Researcher: The target is a MoaD/ThiS family protein from a Marinimicrobia bacterium.

Target sequence: MTSSANTRISVNIRLNAQMTDILGTNRLTVNVDESSTVSDVKEEIKKNHPSIEIHLDGTLPVISGTMVNPDQVVEKGQEIAFLSPAAGG

Starting minibinder sequence: NGAVTAWRQAKTTLDKLAKKFPKHAKLIRQVKALVQRHEDRAAALGPHVSDGAVQFARDILRILRNWLEGKSPKTAHNLRRLIALLAQ

Modelled complex:
Amino acid sequence: MTSSANTRISVNIRLNAQMTDILGTNRLTVNVDESSTVSDVKEEIKKNHPSIEIHLDGTLPVISGTMVNPDQVVEKGQEIAFLSPAAGG
Amino acid sequence: NGAVTAWRQAKTTLDKLAKKFPKHAKLIRQVKALVQRHEDRAAALGPHVSDGAVQFARDILRILRNWLEGKSPKTAHNLRRLIALLAQ
């Protein structure tokens, strides 16, 4: 149950090619509580899209061309790209 | 194919960056060798290569350029993670 004191924000997600093939889109919008972290956003994606859960693990999160830590707080309207090589390891 | 072209363009840009930032020439040479491996893989896959390979090449180059230009000093420790990802 979300707290009634928390504001919900939308964050934009750019998917790698493998996840795009699975979901049929290269972008998602994820709603999270204000003050959510990149890690929280990743968990919300996994909950909403279990089919890509395993492919989302091990990706490198990037915002505005800069690598970010999982603890970084996201802001309304930011785009997070989850990078991985085309030929995974 | 588009991925081969993207990786070739990345090598050309890396050559220019090495001249602009000679203190980082060793790093850039390392990245260029890894990029060459990705180009070779893309050529071998031919029509089966993913369109996402083009975007990956562009993202890698953008992240490295931003790091070299001092636009991302807070995430300098993540440069090693970027290299490890590219090495896969």

Modeller: All structures and outcomes here are computed predictions, not measurements, and real binding may differ.

Researcher: Is binding to the target enhanced by the binder substitution L82W?

Modeller: No, it is predicted to be diminished. L82, in the binder's fourth helix, only grazes the target's L60 and M67. Tryptophan offers those hydrophobic residues more surface, yet the variant has no reliable placement on the target. The large ring may not suit the space that leucine occupies.

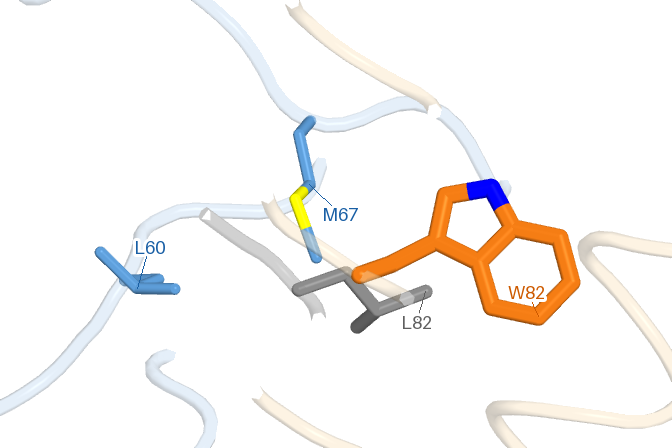
L82W is shown with the old side chain in gray, the new one in orange, and target residues L60 and M67 in blue. In every panel, a dashed line is a polar contact in that particular model; the text follows the consensus of the predictions, so the two can differ.

Researcher: Would L82R be a gain or a loss for binding?

Modeller: A predicted loss. Arginine brings a positive charge to where leucine lies near the target's nonpolar L60 and M67, and no convincing complex forms. Since an aromatic ring also loses here, leucine's size and hydrophobicity may both matter.

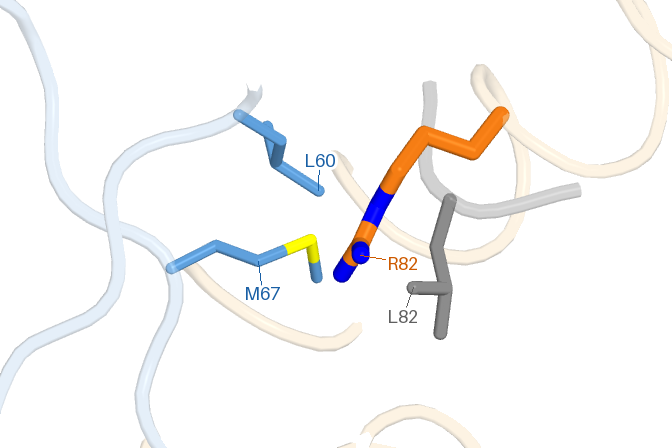
L82R is overlaid on the parent's pose beside target residues L60 and M67.

Researcher: After L85W, how well does this binder bind?

Modeller: Less well than before, by prediction. From helix 4, L85 nestles against the target's L60, L83, S84 and P85. With tryptophan, the binder's position becomes uncertain. I infer that this largely nonpolar patch accommodates leucine more easily than a broad, rigid ring.

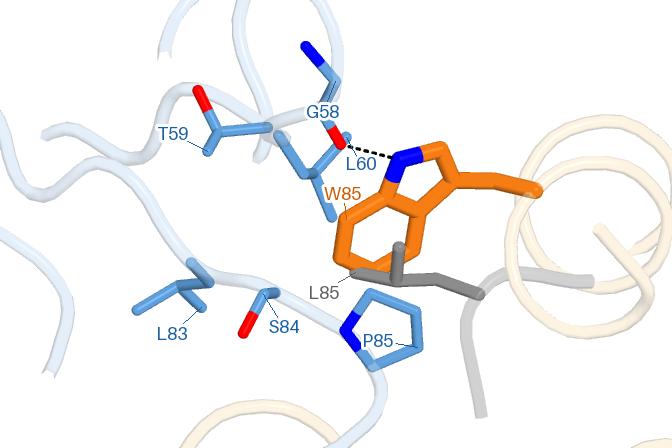
L85W is shown with target residues including L60, L83, S84 and P85.

Researcher: How does I63E+L82G alter the way the binder recognises the target?

Modeller: Predicted recognition worsens, with no dependable binding arrangement. I63 in helix 3 rests on the target's V62 and M67, so glutamate puts a charge against a hydrophobic surface. Glycine at binder position 82 removes the side chain and may loosen helix 4. Either substitution could be responsible, or both.

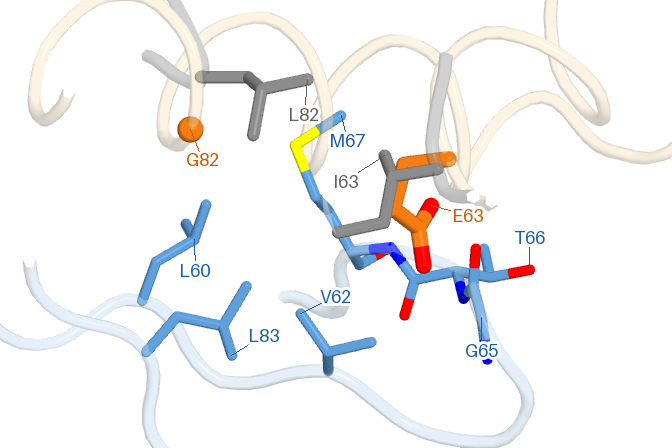
I63E+L82G is overlaid on the parent's pose near target residues including L60, V62 and M67.

Researcher: Does Q55I enhance binding?

Modeller: No, binding is expected to weaken. Q55 in helix 3 lies against the target's R14, and the isoleucine variant cannot be placed with confidence. A flexible, polar glutamine may be a better neighbour for arginine than a stiff, branched hydrocarbon.

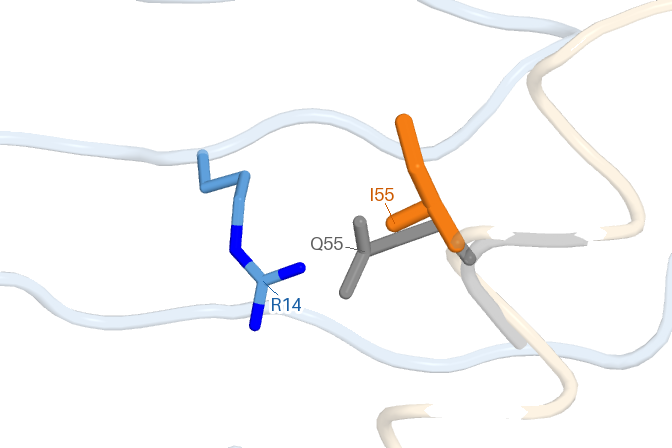
Q55I is overlaid on the parent's pose next to target residue R14.

Researcher: Would L85T be a gain or a loss?

Modeller: A loss, as modelled. Threonine is shorter and more polar than the leucine that covers the target's L60, L83, S84 and P85, and no clear pose emerges. Taken with L85W, this suggests that the patch prefers a medium-sized hydrophobic side chain.

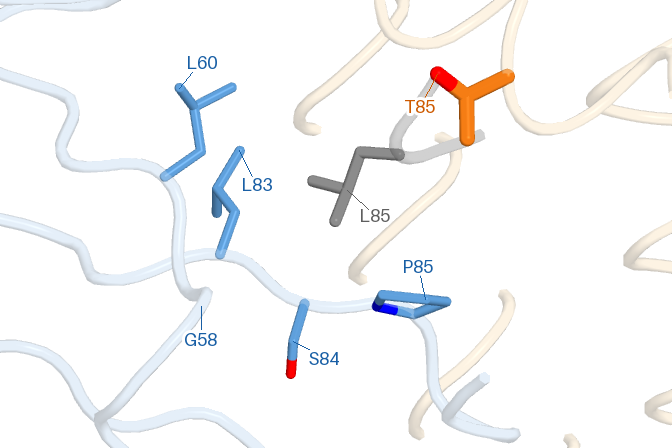
L85T is overlaid on the parent's pose among target residues G58, L60, L83, S84 and P85.

Researcher: After R81V, how well does the binder bind?

Modeller: Probably less well, the prediction says. R81 reaches from helix 4 to lean on the target's L60, whereas the valine variant has no settled placement. Valine has neither arginine's reach nor its charge, and is less at home in a helix, any of which could contribute.

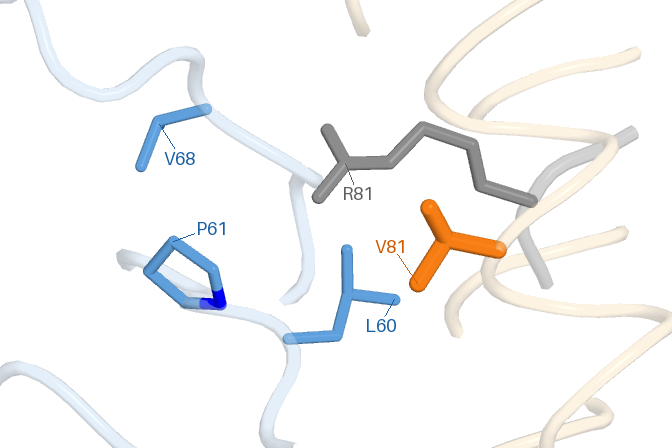
R81V is shown with target residues L60, P61 and V68.

Researcher: How does T75V alter recognition?

Modeller: It is predicted to worsen. T75 sits in a binder loop and makes no consistent contact with the target, yet exchanging its hydroxyl for a methyl group leaves the complex uncertain. The contacts do not explain this result.

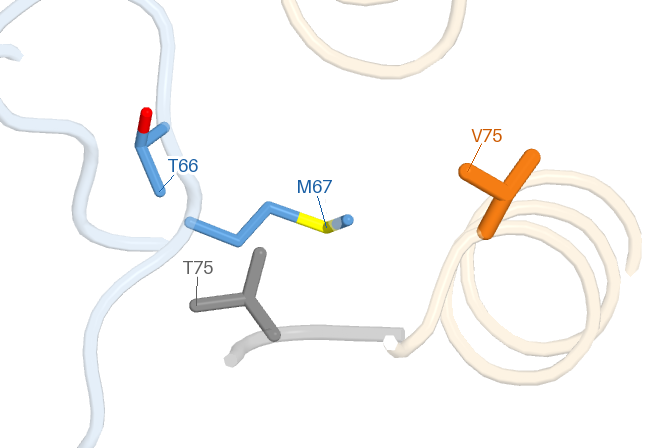
T75V is overlaid on the parent's pose with target residues T66 and M67.

Researcher: Is binding enhanced by the S50M variant?

Modeller: No, computed binding is diminished. S50, in the loop before helix 3, just brushes the target's A17. Methionine could in principle extend that contact, but it yields no trustworthy pose. A small polar residue may suit this loop better.

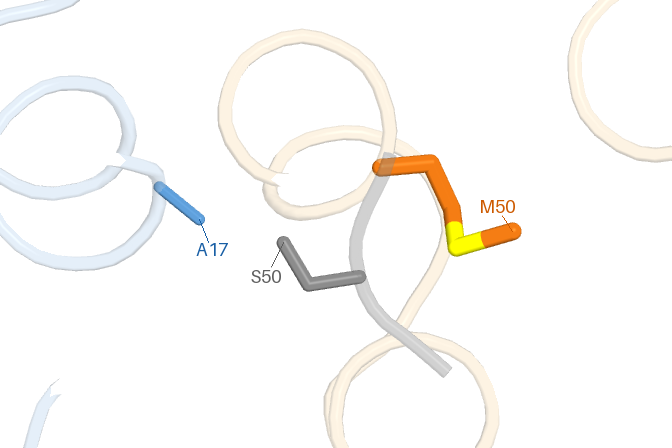
S50M is shown beside target residue A17.

Researcher: Would G52W be a gain or a loss for binding?

Modeller: An expected loss, so the starting design is still the parent sequence. G52 in helix 3 makes only glancing contact with the target's A17, and with tryptophan the docking is unresolved. Having no side chain here may let the helix approach the target closely.

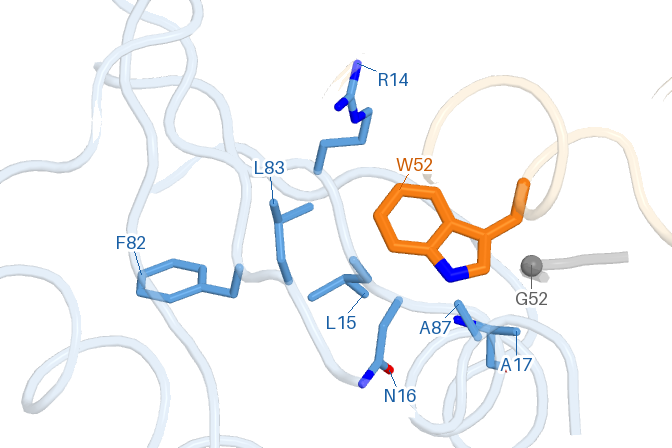
G52W is shown with target residues including R14, N16, A17 and L83.

Researcher: After F56E, how well does the binder bind?

Modeller: Far better than before, according to the prediction. F56 in helix 3 lies on the target's S84 and P85. Glutamate touches the target's N16 and P85 and hydrogen bonds to the backbone of S84, which a phenyl ring cannot do. The pose also shifts: the binder's W7 and H38 meet target P85 as binder Q88 leaves it, and binder R81 moves from target L60 to M67. The gain may come from the new bond, the repositioning or both. This variant becomes the parent sequence.

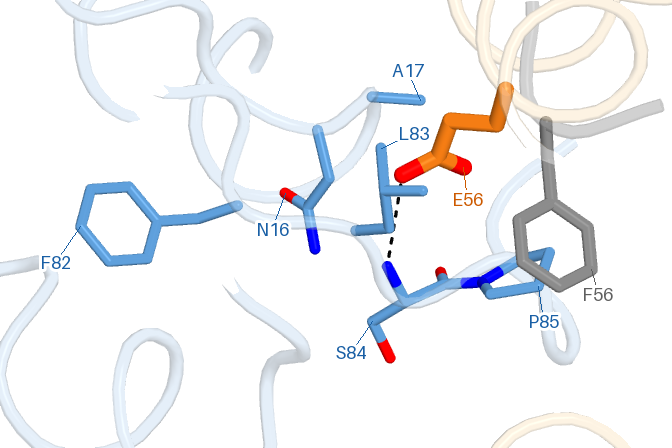
F56E is shown with target residues including N16, S84 and P85.

Researcher: How does L82E alter recognition in this new parent?

Modeller: Modelled recognition worsens sharply. The binder's L82 now only skims the target's M67, yet glutamate leaves no credible complex. Bulky, positive and negative replacements have all lost here. So light a contact hardly accounts for that, and leucine may instead be supporting the binder's own helix packing.

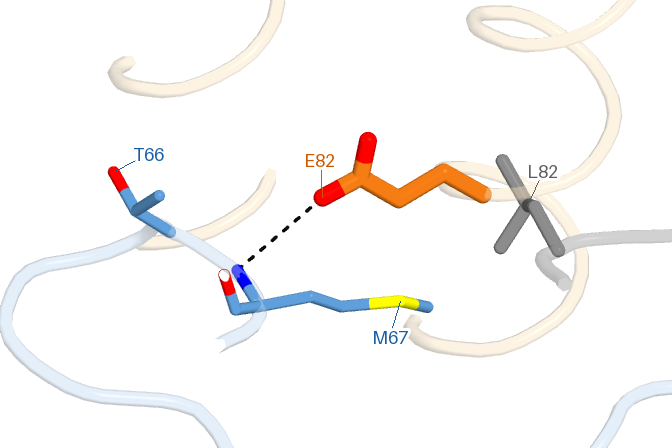
L82E is shown with target residues T66 and M67.

Researcher: Is binding enhanced by R81W?

Modeller: No, it is predicted to be greatly diminished. In this parent, R81 lies along the target's M67 and hydrogen bonds to the backbone of its V68. The tryptophan variant has no well-defined pose, perhaps because a rigid ring cannot follow arginine's path to that backbone.

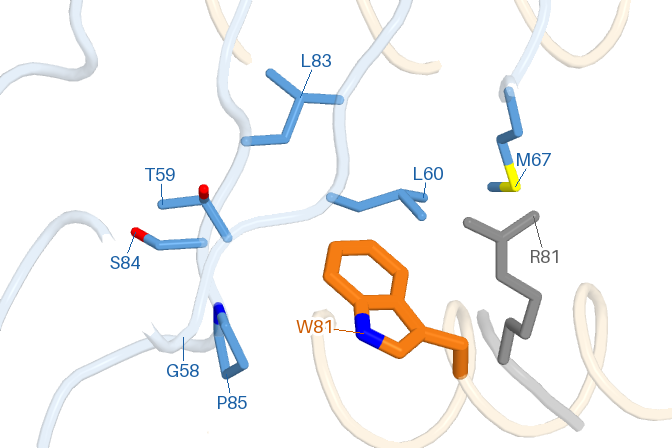
R81W is shown with target residues including L60, M67 and L83.

Researcher: Would R81M be a gain or a loss?

Modeller: A large predicted loss, again without a reliable placement. Methionine is flexible and could plausibly lie against the target's M67, but its side chain cannot donate a hydrogen bond to target V68. With valine and tryptophan also losing, the position seems to need both arginine's length and its charged tip.

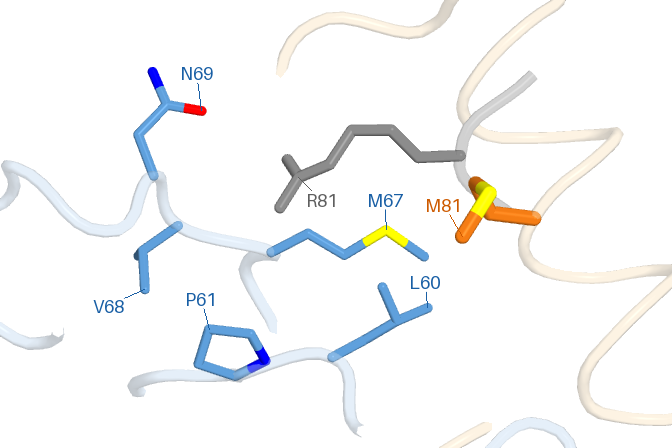
R81M is shown with target residues including M67, V68 and N69.

Researcher: After L45I+Q55V, how well does the binder bind?

Modeller: It is expected to bind far less well, and its position is uncertain. L45 in helix 2 scarcely reaches the target's G89, while Q55 rests against the target's R14. Both replacements branch close to the backbone, which helices tend to disfavour. The earlier Q55I loss casts suspicion on valine, but this trial does not separate the substitutions.

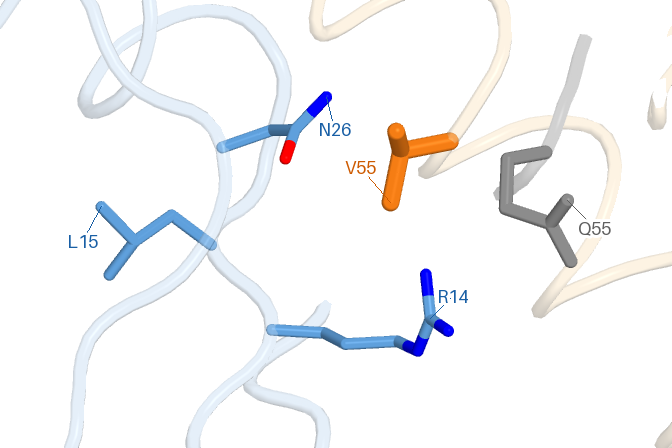
Q55V is shown with target residues R14, L15 and N26.

Researcher: How does R62H+N66F alter the way the binder recognises the target?

Modeller: Recognition becomes much worse in the prediction, with no clear docking. Both residues face a target loop from helix 3: R62 lies over the target's S64 and G65, and N66 hydrogen bonds to the G65 backbone. Histidine has less reach, and phenylalanine's side chain cannot make that bond. Exposed backbone probably favours polar partners, though neither substitution is tested alone.

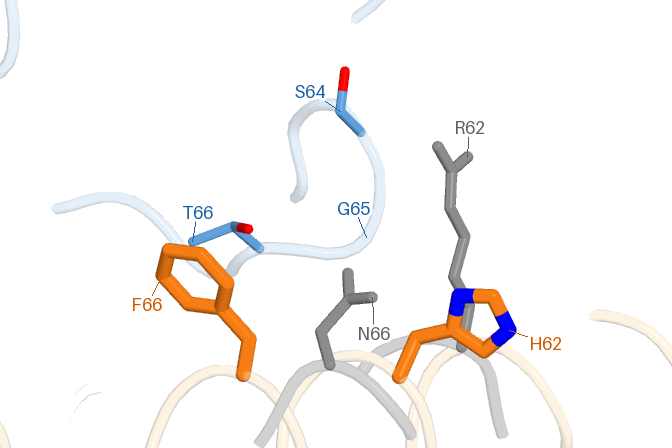
R62H+N66F is shown with target residues S64, G65 and T66.

Researcher: Is binding enhanced by the K74I variant?

Modeller: Yes, predicted binding is enhanced. Neither lysine nor isoleucine at this binder loop position keeps a contact with the target, and elsewhere the binder's E56 stops resting on target P85. The contacts therefore do not explain the gain, although an effect on the loop's shape is possible. K74I joins F56E in the parent sequence.

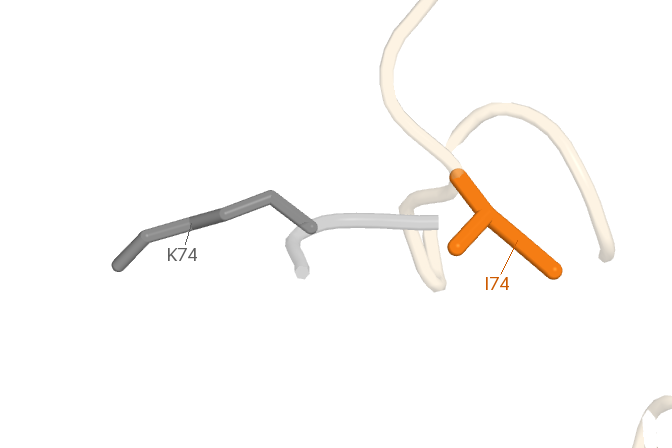
K74I is shown with the old binder overlaid on the new pose and no target residue near enough to draw.

Researcher: Would L45A+E56F be a gain or a loss?

Modeller: A large gain, as computed. Position 45 in helix 2 has no lasting target contact as either leucine or alanine. Restoring F56 gives up the hydrogen bond to the target's S84 backbone and lays a ring across its L83, S84 and P85. Binder S72 also gains contact with target T66, while binder L85 loses target S84.

Phenylalanine is chemically suited to that mostly nonpolar stretch, but glutamate is far ahead of it in the earlier trial. The preference at position 56 may depend on the rest of the binder, or L45A may supply the gain. Neither can be credited alone, and both enter the parent sequence.

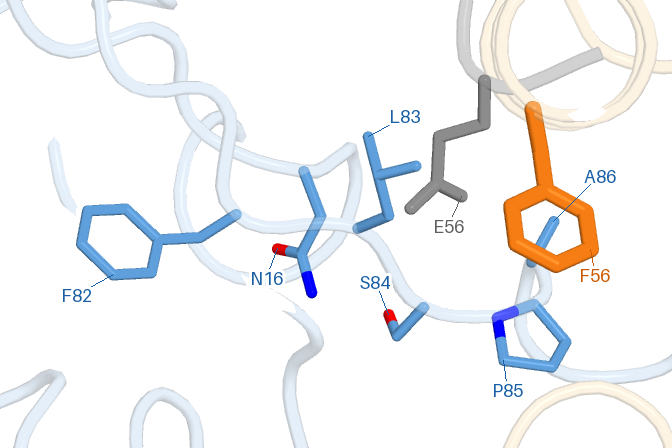
E56F is shown with target residues including L83, S84 and P85.

Researcher: After S72N, how well does the binder bind?

Modeller: About as well as before, by prediction. S72, in a binder loop, touches the target's T66. Asparagine keeps that contact and adds hydrogen bonds to T66 and the target's G65 backbone. These may merely replace bonds to water, leaving little net benefit. The parent sequence keeps serine.

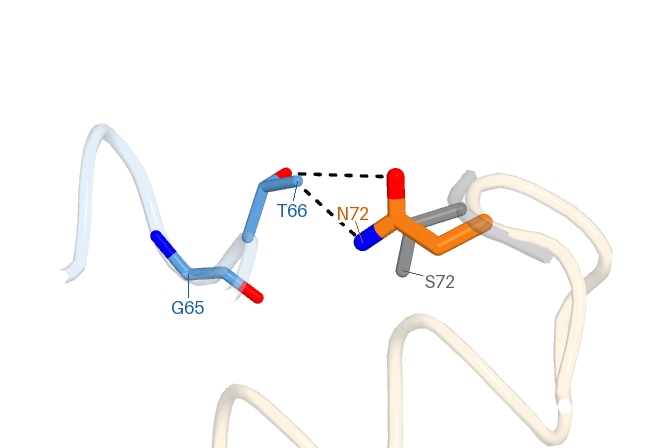
S72N is shown with target residues G65 and T66.

Researcher: Which design is best overall?

Modeller: The one carrying L45A+K74I, with position 56 back to its original phenylalanine. It is predicted to bind far better than the starting design, and its interface is modelled with confidence. Neither changed residue contacts the target steadily, so the benefit is presumably indirect.

Final sequence: NGAVTAWRQAKTTLDKLAKKFPKHAKLIRQVKALVQRHEDRAAAAGPHVSDGAVQFARDILRILRNWLEGKSPITAHNLRRLIALLAQ

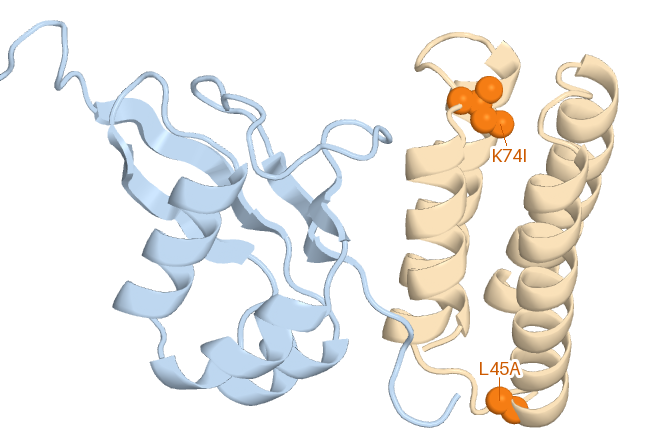
The whole final complex is shown with the target in pale blue, the binder in pale orange, and the L45A and K74I side chains as orange spheres.

Researcher: What does this target want from a binder?

Modeller: The predictions favour a hydrophobic centre with polar edges, carried mainly by helices 3 and 4. The binder's F56 and L85 cover the target patch formed by L60, L83, S84 and P85, with binder H38 and Q88 also meeting P85. Position 85 prefers a medium-sized aliphatic side chain, while position 56 can use an aromatic ring or, in another background, a glutamate that bonds to backbone. The binder's I63, W67 and N78 gather around target M67.

At the edges, they favour a polar Q55 and an acidic D59 beside target R14, with D59 forming a salt bridge. A long R62 and a hydrogen-bonding N66 meet the target's S64 and G65, though their importance, like that of I63, is only tested in paired substitutions. Arginine at binder position 81 crosses target M67 to bond with the V68 backbone and N69.

The predictions argue against replacing the binder's R81 or L82, putting tryptophan or threonine at 85, adding bulk at 50 or 52, or using branched hydrophobic residues at 55 or 75. They favour keeping A45 and I74 in the binder, so positions with little target contact deserve attention, while extra hydrogen bonds at the rim need not improve a design.